# Mutational analysis of a minibinder against a Chitinibacteraceae acyltransferase

The target is an acyltransferase from Chitinibacteraceae.

Target sequence: MKALLSFFCTPWLGLLLDGLDRCQRGCAWLALASRIPLSSSNIILGQVELHGTREIHFGEGAYIYPGLYLETQETGHITLGDQVVISRGVHLVSHCKIEIGAGSMLGEYSSVRDANHQRDPKLSLRHAGFSKAPIIIGKEVWIGRGAIILPGVRIGDGATIAANAVVTRDVAAGATVAGVPAKPLKTAERSPS

Starting binder sequence: SHLVLIDVVGYPNQPSREDAEEAARQFLRNAGYDPDGFLVRAVPADPAKPDEWDVEIWLEVED

Here is the predicted structure of the unmutated complex.
């Protein structure tokens, strides 16, 4: 019984499961593309939460892991350059402007939010509005797992944001920053021999 | 000098530690980095799933 089933059923089951996996990815792509402009070159590996005004632009060749949270409110918009990689569980929330340059990579569960709740003694938090400032992330930036980018931060091209860093100030191009608050590091010299 | 954790990347369906670490090195090469400039260390992600790995990527920095 097992040998016969293995011979005739296992190869076909593998082909079927591969086909279902491709359909699931096609469904994820179609679900997102029905709500915002999306190129066929963009790879969507799973569910994307989409909220608000949907002012979101993907460049070509983006590679998006499951669990991306996208939200745009008020005048907010999110622009992703070509070839960006967004790992599992990333949150992008814009009330004014988020730009992420081409070739940048966002590690799992990182957060880019360009606004904070305000406090008003006459209003609850949900009615007091937001303070906001644009976030501009350059090209070829590497944002490590769990990093948090605060409103108003500009990150220069080729910068590296270490895992779990909280970036409160601008980061120079090519710099590596780490910690809470994030501070520049001096990378050890590495010779090519 | 000391090591700073840059990223942790999940890799399912890797039959060995070495396969998971090579997947992370390929990620670095594809992103334009020299993998030899980093310390790459796979750790088991879930004791119940021996082919699921978390790969830590460390960078050596000056004190």
């Amino acid at each position: 019984m097992k040998a016969l089933l293995s011979f005739f059923c296992t190869p076909w089951l593998g082909l079927l499961l591969d086909g279902l996996d491709r359909c699931q990815r096609g469904c994820a792509w179609l679900a997102l593309a029905s709500r915002i402009p999306l190129s066929s070159s963009n790879i969507i590996l799973g569910q994307v939460e989409l909220h608000g005004t949907r002012e979101i632009h993907f460049g070509e060749g983006a590679y998006i892991y499951p669990g991306l949270y996208l939200e745009t409110q008020e005048t907010g918009h999110i622009t992703l350059g070509d070839q960006v990689v967004i790992s599992r569980g990333v949150h992008l929330v814009s009330h004014c402007k988020i730009e992420i340059g081409a070739g940048s990579m966002l590690g799992e569960y990182s957060s880019v939010r360009d606004a904070n709740h305000q406090r008003d003694p006459k209003l609850s938090l949900r009615h007091a509005g937001f303070s906001k400032a644009p976030i501009i992330i350059g090209k070829e930036v590497w944002i490590g797992r769990g990093a948090i980018i605060l409103p108003g931060v500009r990150i220069g091209d080729g910068a590296t944001i270490a895992a779990n860093a909280v970036v409160t100030r601008d980061v120079a191009a090519g710099a590596t920053v780490a910690g809470v608050p994030a501070k520049p590091l001096k990378t050890a010299e590495r010779s090519p021999s | 000098s000391h090591l700073v954790l840059i990223d942790v990347v999940g890799y399912p369906n890797q039959p060995s530690r070495e396969d998971a670490e090579e997947a992370a090195r390929q990620f670095l090469r594809n992103a334009g980095y020299d993998p030899d400039g980093f310390l790459v260390r796979a750790v088991p992600a879930d004791p119940a799933k021996p082919d699921e790995w978390d790969v830590e990527i460390w960078l050596e920095v000056e004190d």

All structures and binding effects described here are computed, and none has been measured.

## 1. V4A+F38N+V61I

In the starting binder, the first template, Val4 and Val61 both rest against target Leu185, while Phe38 lies against target Trp142. The triple mutation is predicted to impair binding severely and is discarded. The model finds no reliable placement for the variant. Disturbing two hydrophobic patches at once may be responsible, but the individual effects cannot be separated.

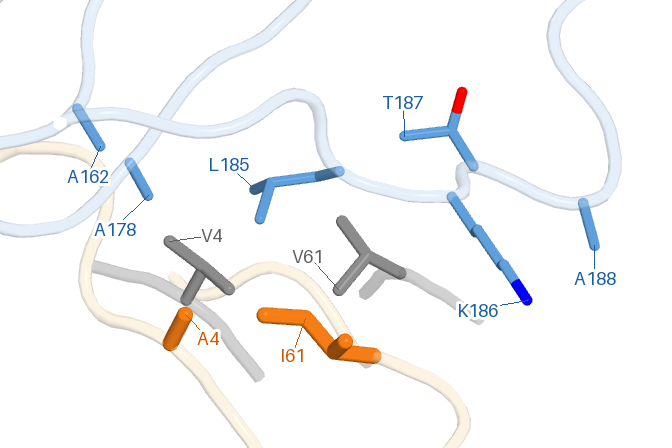
V4A and V61I near target Leu185, with old side chains in gray, new ones in orange and target residues in blue. These views use one predicted model apiece and draw its polar contacts as dashes; only those that persist from model to model count as bonds in the text.

## 2. G37A+P44L

Neither Gly37, in a binder loop, nor Pro44, on the second strand, keeps a contact with the target. Predicted binding is essentially unchanged, so the template stays. The replacements also form no lasting contacts, which probably explains the tolerance.

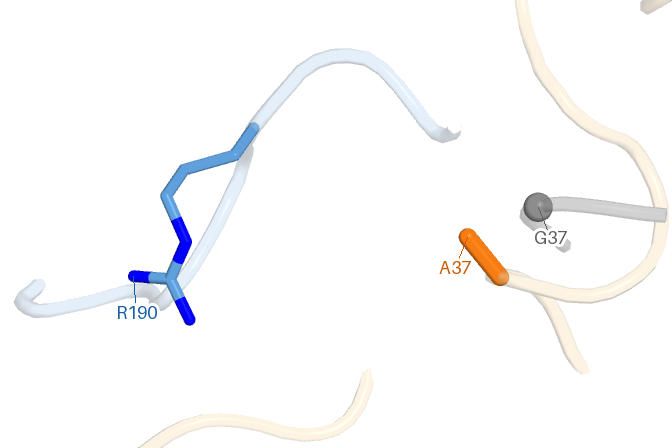
G37A with target Arg190.

## 3. D36Q+F38K

Of these binder loop residues, Asp36 has no regular partner and Phe38 contacts target Trp142. By the model, the variant is less likely to bind, and it is not kept. No dependable bound structure emerges. A charged lysine may be a poor substitute for a ring beside tryptophan, although D36Q could contribute.

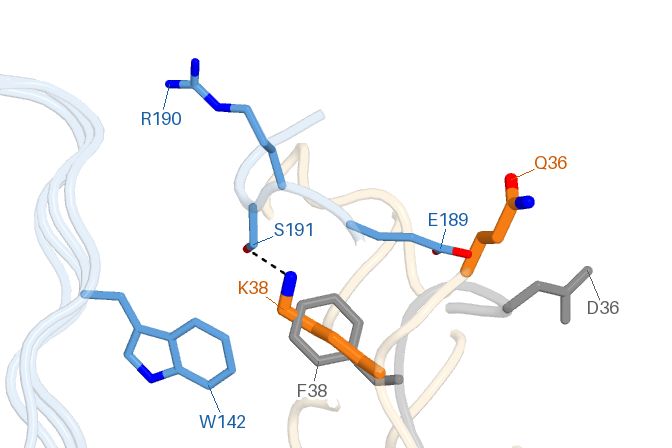
D36Q and F38K with target Trp142, Glu189 and Arg190.

## 4. F38Y

A single mutation adds a hydroxyl to binder Phe38, the loop residue lying against target Trp142. The result is a predicted gain, and this variant becomes the template. Tyr38 preserves the aromatic contact. Its hydroxyl may suit a partly exposed site, but no new hydrogen bond to the target appears to explain the gain.

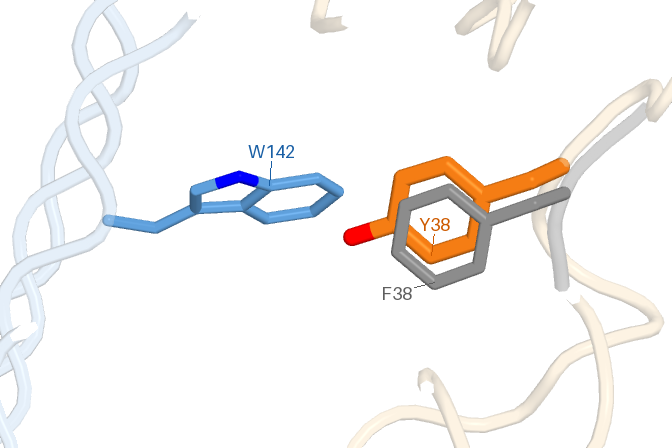
F38Y beside target Trp142.

## 5. L59S

Leu59, on the binder's third strand, only grazes target Thr176 and Thr187 in this template. Serine is predicted to diminish binding, so leucine stays. Ser59 retains just a faint contact with target Thr187. The small polar side chain may give up useful hydrophobic cover or support the binder's sheet less well.

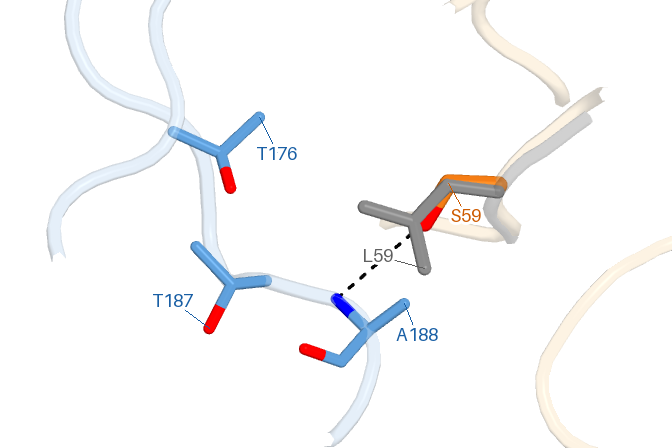
L59S with target Thr176 and Thr187.

## 6. D34P

Binder Asp34 sits in a loop without a persistent target contact. Proline makes little difference to predicted binding and is not adopted. It does not engage the target either, and the loop apparently accommodates its restricted backbone.

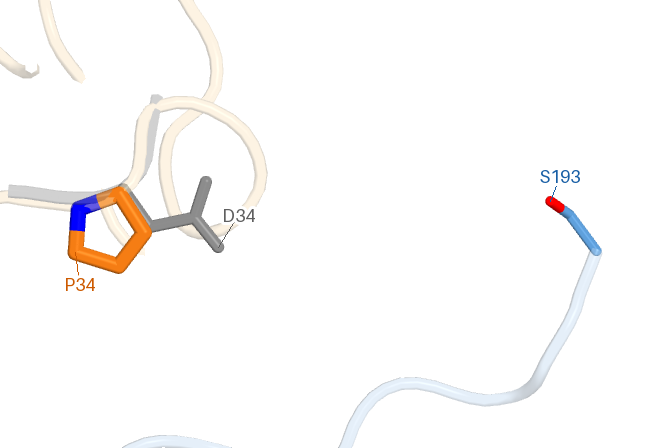
D34P with target Ser193.

## 7. D7E+F27V+G37V

Asp7, on the binder's first strand, fits against target Trp142 and Gly144 and hydrogen-bonds to Trp142 and the backbone of target Arg145. Binder Phe27, in the helix, meets target Met105, and binder Gly37 brushes target Arg190. A large predicted loss follows, and the template stands. The model cannot place the variant reliably. Disruption of the Asp7 hydrogen bonds is a plausible cause, though any of the three mutations may contribute.

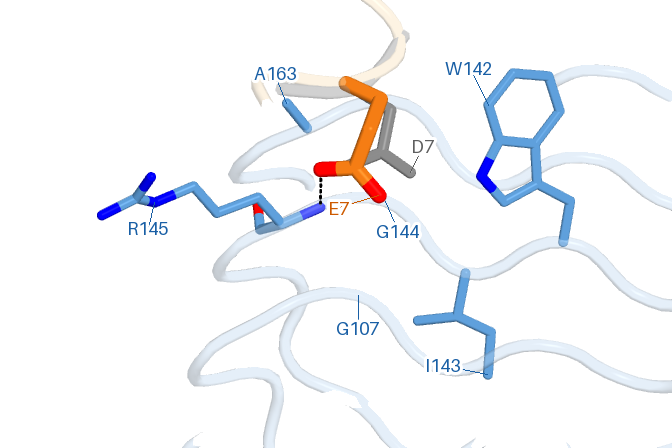
D7E among target Trp142, Gly144 and Arg145.

## 8. D7E

Here binder Asp7, with its hydrogen bonds to target Trp142 and Arg145, is mutated alone. This variant is far less likely to bind, by the model, and is rejected. Again no reliable complex results, so D7E alone suffices for a loss like that of variant 7. Glutamate keeps the charge but adds a methylene group, suggesting that the site requires aspartate's shorter reach.

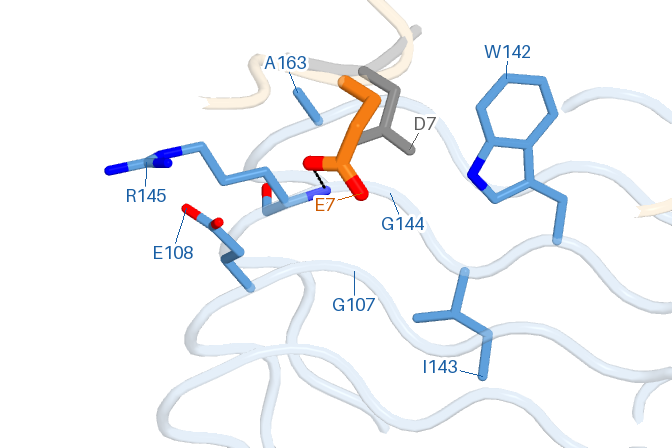
D7E with target Glu108, Trp142, Gly144 and Arg145.

## 9. L28V+A31L+D34L

In the binder's helix, Leu28 contacts target Trp142 and Ala31 contacts target Met105; loop residue Asp34 has no stable partner. Together the mutations are predicted to impair binding, and none is retained.

Val28 scarcely reaches target Trp142, Leu31 touches both target Met105 and Trp142, and Leu34 remains unengaged. Elsewhere, binder Tyr33 gains a hydrogen bond to target Thr160, while binder Val8 loses contact with target Arg145. Redistributing bulk along the helix may shift how the binder sits, at a cost the new contacts do not repay.

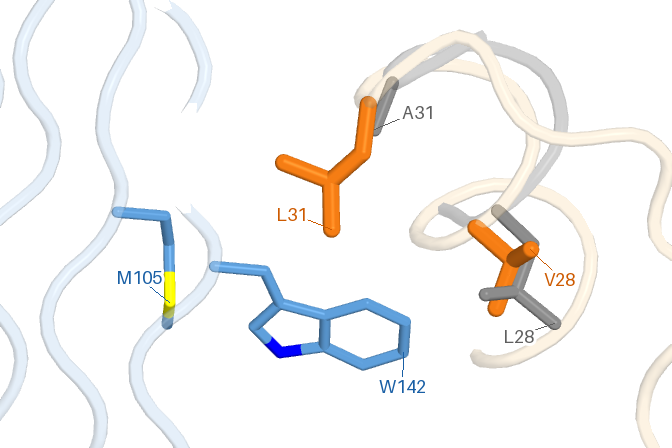
L28V and A31L with target Met105 and Trp142.

## 10. N13D+V43R

Binder Asn13, in a loop, and Val43, on the second strand, make no sustained contact with the target. The pair of mutations is predicted to improve binding and enters the template. Neither Asp13 nor Arg43 engages the target, so contacts do not explain the result. An indirect effect on the binder's fold or charge distribution is possible.

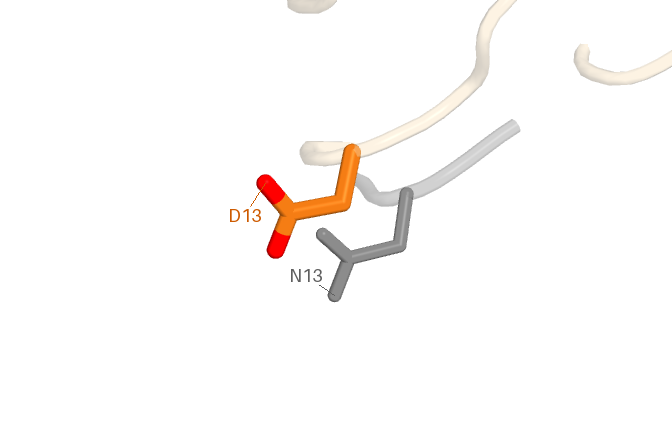
N13D, with no target residue close enough to be drawn.

## 11. V4T+I57V

Val4, on the binder's first strand, leans on target Leu185, and Ile57, on its third, leans on target Trp142. The model predicts a loss, leaving the template as it is. Both contacts survive, but threonine brings a hydroxyl to a hydrophobic patch and valine is one carbon smaller than isoleucine. Either could make the packing less favorable.

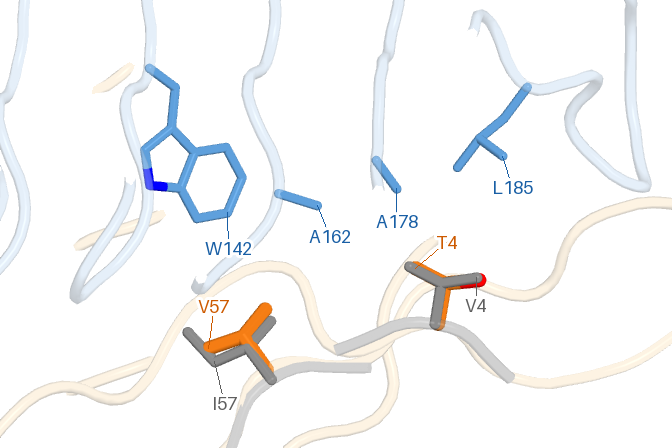
V4T and I57V with target Leu185 and Trp142.

## 12. D7E+Y33F+L59V

Binder Asp7 hydrogen-bonds to target Trp142 and Arg145, binder Tyr33 reaches that tryptophan from a loop, and binder Leu59 now rests on target Thr187. The combination is predicted to diminish binding sharply and is dropped. No bound arrangement is well defined. D7E could account for this, given variant 8, so little can be inferred about the other two mutations.

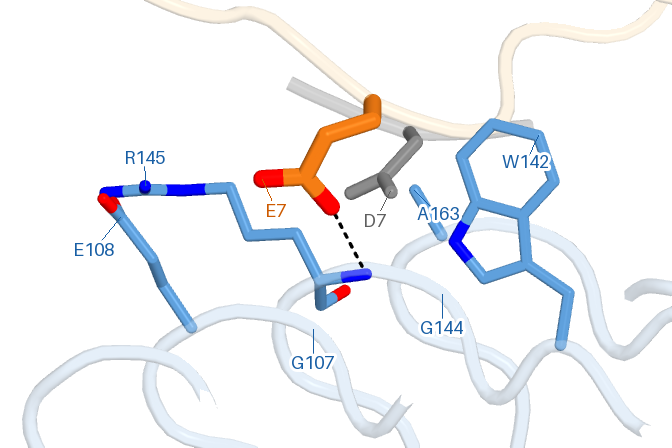
D7E near target Trp142, Arg145 and Ala163.

## 13. G10Y+F27M+G37A

Gly10, on the binder's first strand, hydrogen-bonds through its backbone to target Glu108. Binder Phe27 contacts target Met105, and binder Gly37 skims target Arg190. These mutations are predicted to boost binding, and all three are carried forward.

Tyr10 keeps the backbone bond and adds packing against target Arg88. Met27 maintains the contact with target Met105, while Ala37 has no lasting partner. An aromatic ring against arginine's flat, charged group is an attractive explanation, but no variant isolates G10Y.

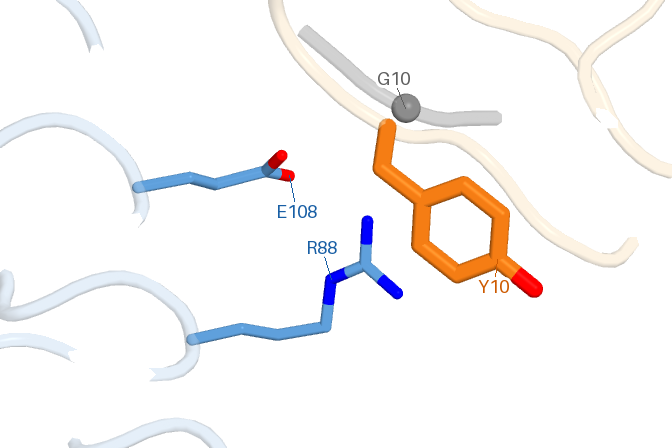
G10Y with target Arg88 and Glu108.

## 14. V40I

Val40, on the binder's second strand, has no consistent target contact. With isoleucine, predicted binding stays about level, and the template is retained. Ile40 finds no partner either, and exchanging one β-branched residue for another probably leaves the strand undisturbed.

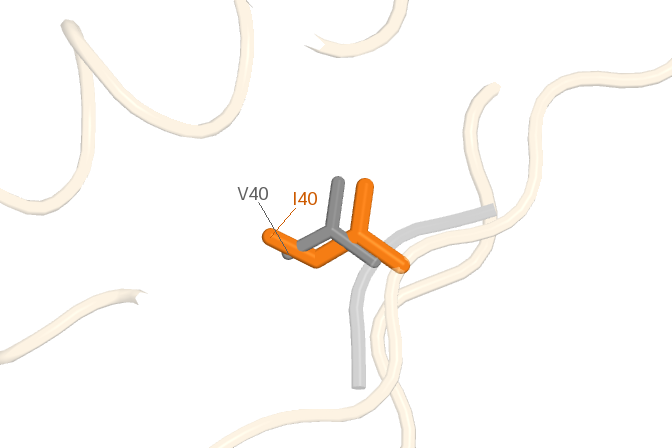
V40I, with no target residue near enough to show.

## 15. L28V+E62W

Binder Leu28 sits against target Trp142, and Glu62, near the binder's C-terminus, against target Lys186. The variant is less likely to bind, by the model, and is set aside.

Trp62 forms a backbone-to-backbone hydrogen bond with target Lys186 and lies along target Thr187 and Ala188, but Val28 almost loses touch with target Trp142. Variant 9 shows the same weakened contact, suggesting that leucine's length matters, although L28V is never tested alone.

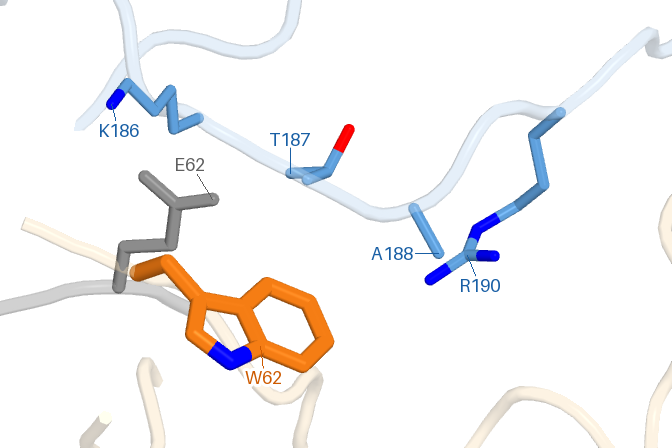
E62W with target Lys186, Thr187 and Ala188.

## 16. Y33L

The ring of binder Tyr33 contacts target Trp142. Replacing it with leucine brings a predicted loss, so tyrosine is kept. Leu33 still meets the tryptophan, but binder Tyr10 loses its backbone bond to target Glu108, and binder Met27 and Ala31 lose contact with target Met105. Tyrosine may therefore help to orient the wider interface.

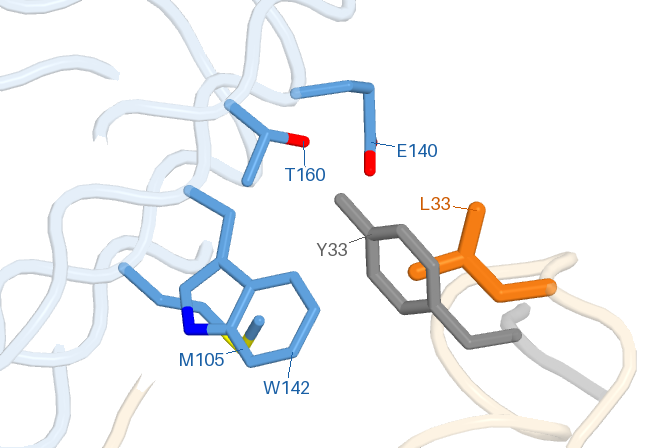
Y33L with target Met105, Trp142 and Thr160.

## 17. V8M+E62K

Binder Val8, on the first strand, touches target Arg145, and binder Glu62 touches target Lys186. The model predicts no appreciable change, and the template is unaltered. Met8 keeps its contact, whereas Lys62 only grazes target Lys186. Unless the two effects cancel, the charge at binder position 62 seems to matter little.

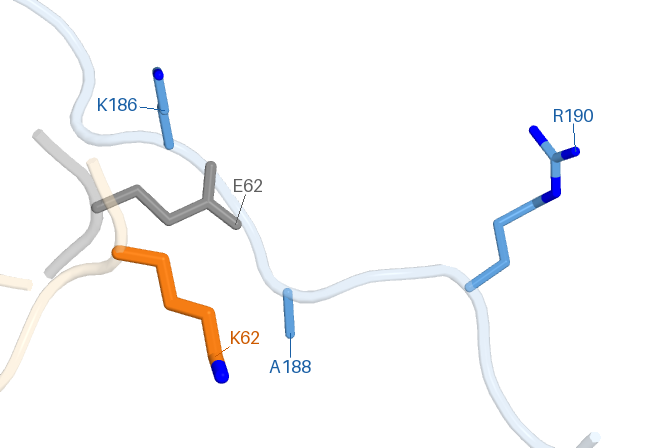
E62K with target Lys186, Ala188 and Arg190.

## The resulting design and what the predictions favor

The best design is variant 13, which carries G10Y+N13D+F27M+G37A+F38Y+V43R and is, by the model, far more likely to bind than the starting binder.

Final binder sequence: SHLVLIDVVYYPDQPSREDAEEAARQMLRNAGYDPDAYLVRARPADPAKPDEWDVEIWLEVED

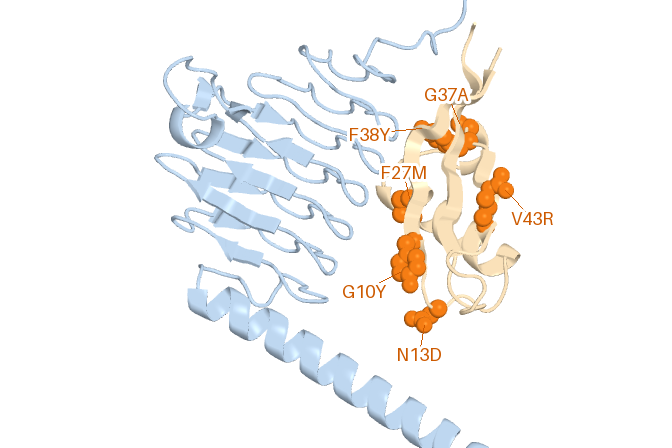
The final complex, with the target in pale blue, the binder in pale orange and side chains that differ from the start as orange spheres.

The predictions favor a binder anchored by its first strand. There, Leu5 and Ile6 form backbone hydrogen bonds with target Ala163, and Asp7 bonds to target Trp142 and the backbone of target Arg145. Aspartate at position 7 is the clearest requirement, since even glutamate brings a large predicted loss. Further along the strand, Val8 meets target Arg145, and Tyr10 engages target Arg88 and Glu108.

Around target Trp142, the model favors substantial hydrophobic and aromatic side chains, supplied by binder Ile6, Leu28, Tyr33, Tyr38 and Ile57. Single mutations support tyrosine over leucine at position 33 and over phenylalanine at 38. On the flanks, binder Met27 and Ala31 cover target Met105, binder Val4 and Val61 cover target Leu185, and binder Asp54 forms a salt bridge with target Arg145, although it also lies near the like charge of target Glu108.

Binder positions 34, 37, 40 and 44 appear to tolerate some substitution. The predictions argue against lengthening Asp7, replacing Tyr33 with leucine or placing serine at position 59. Less directly, because the evidence comes from combined mutations, they also disfavor smaller or strongly polar side chains in the hydrophobic packing around target Trp142 and Leu185.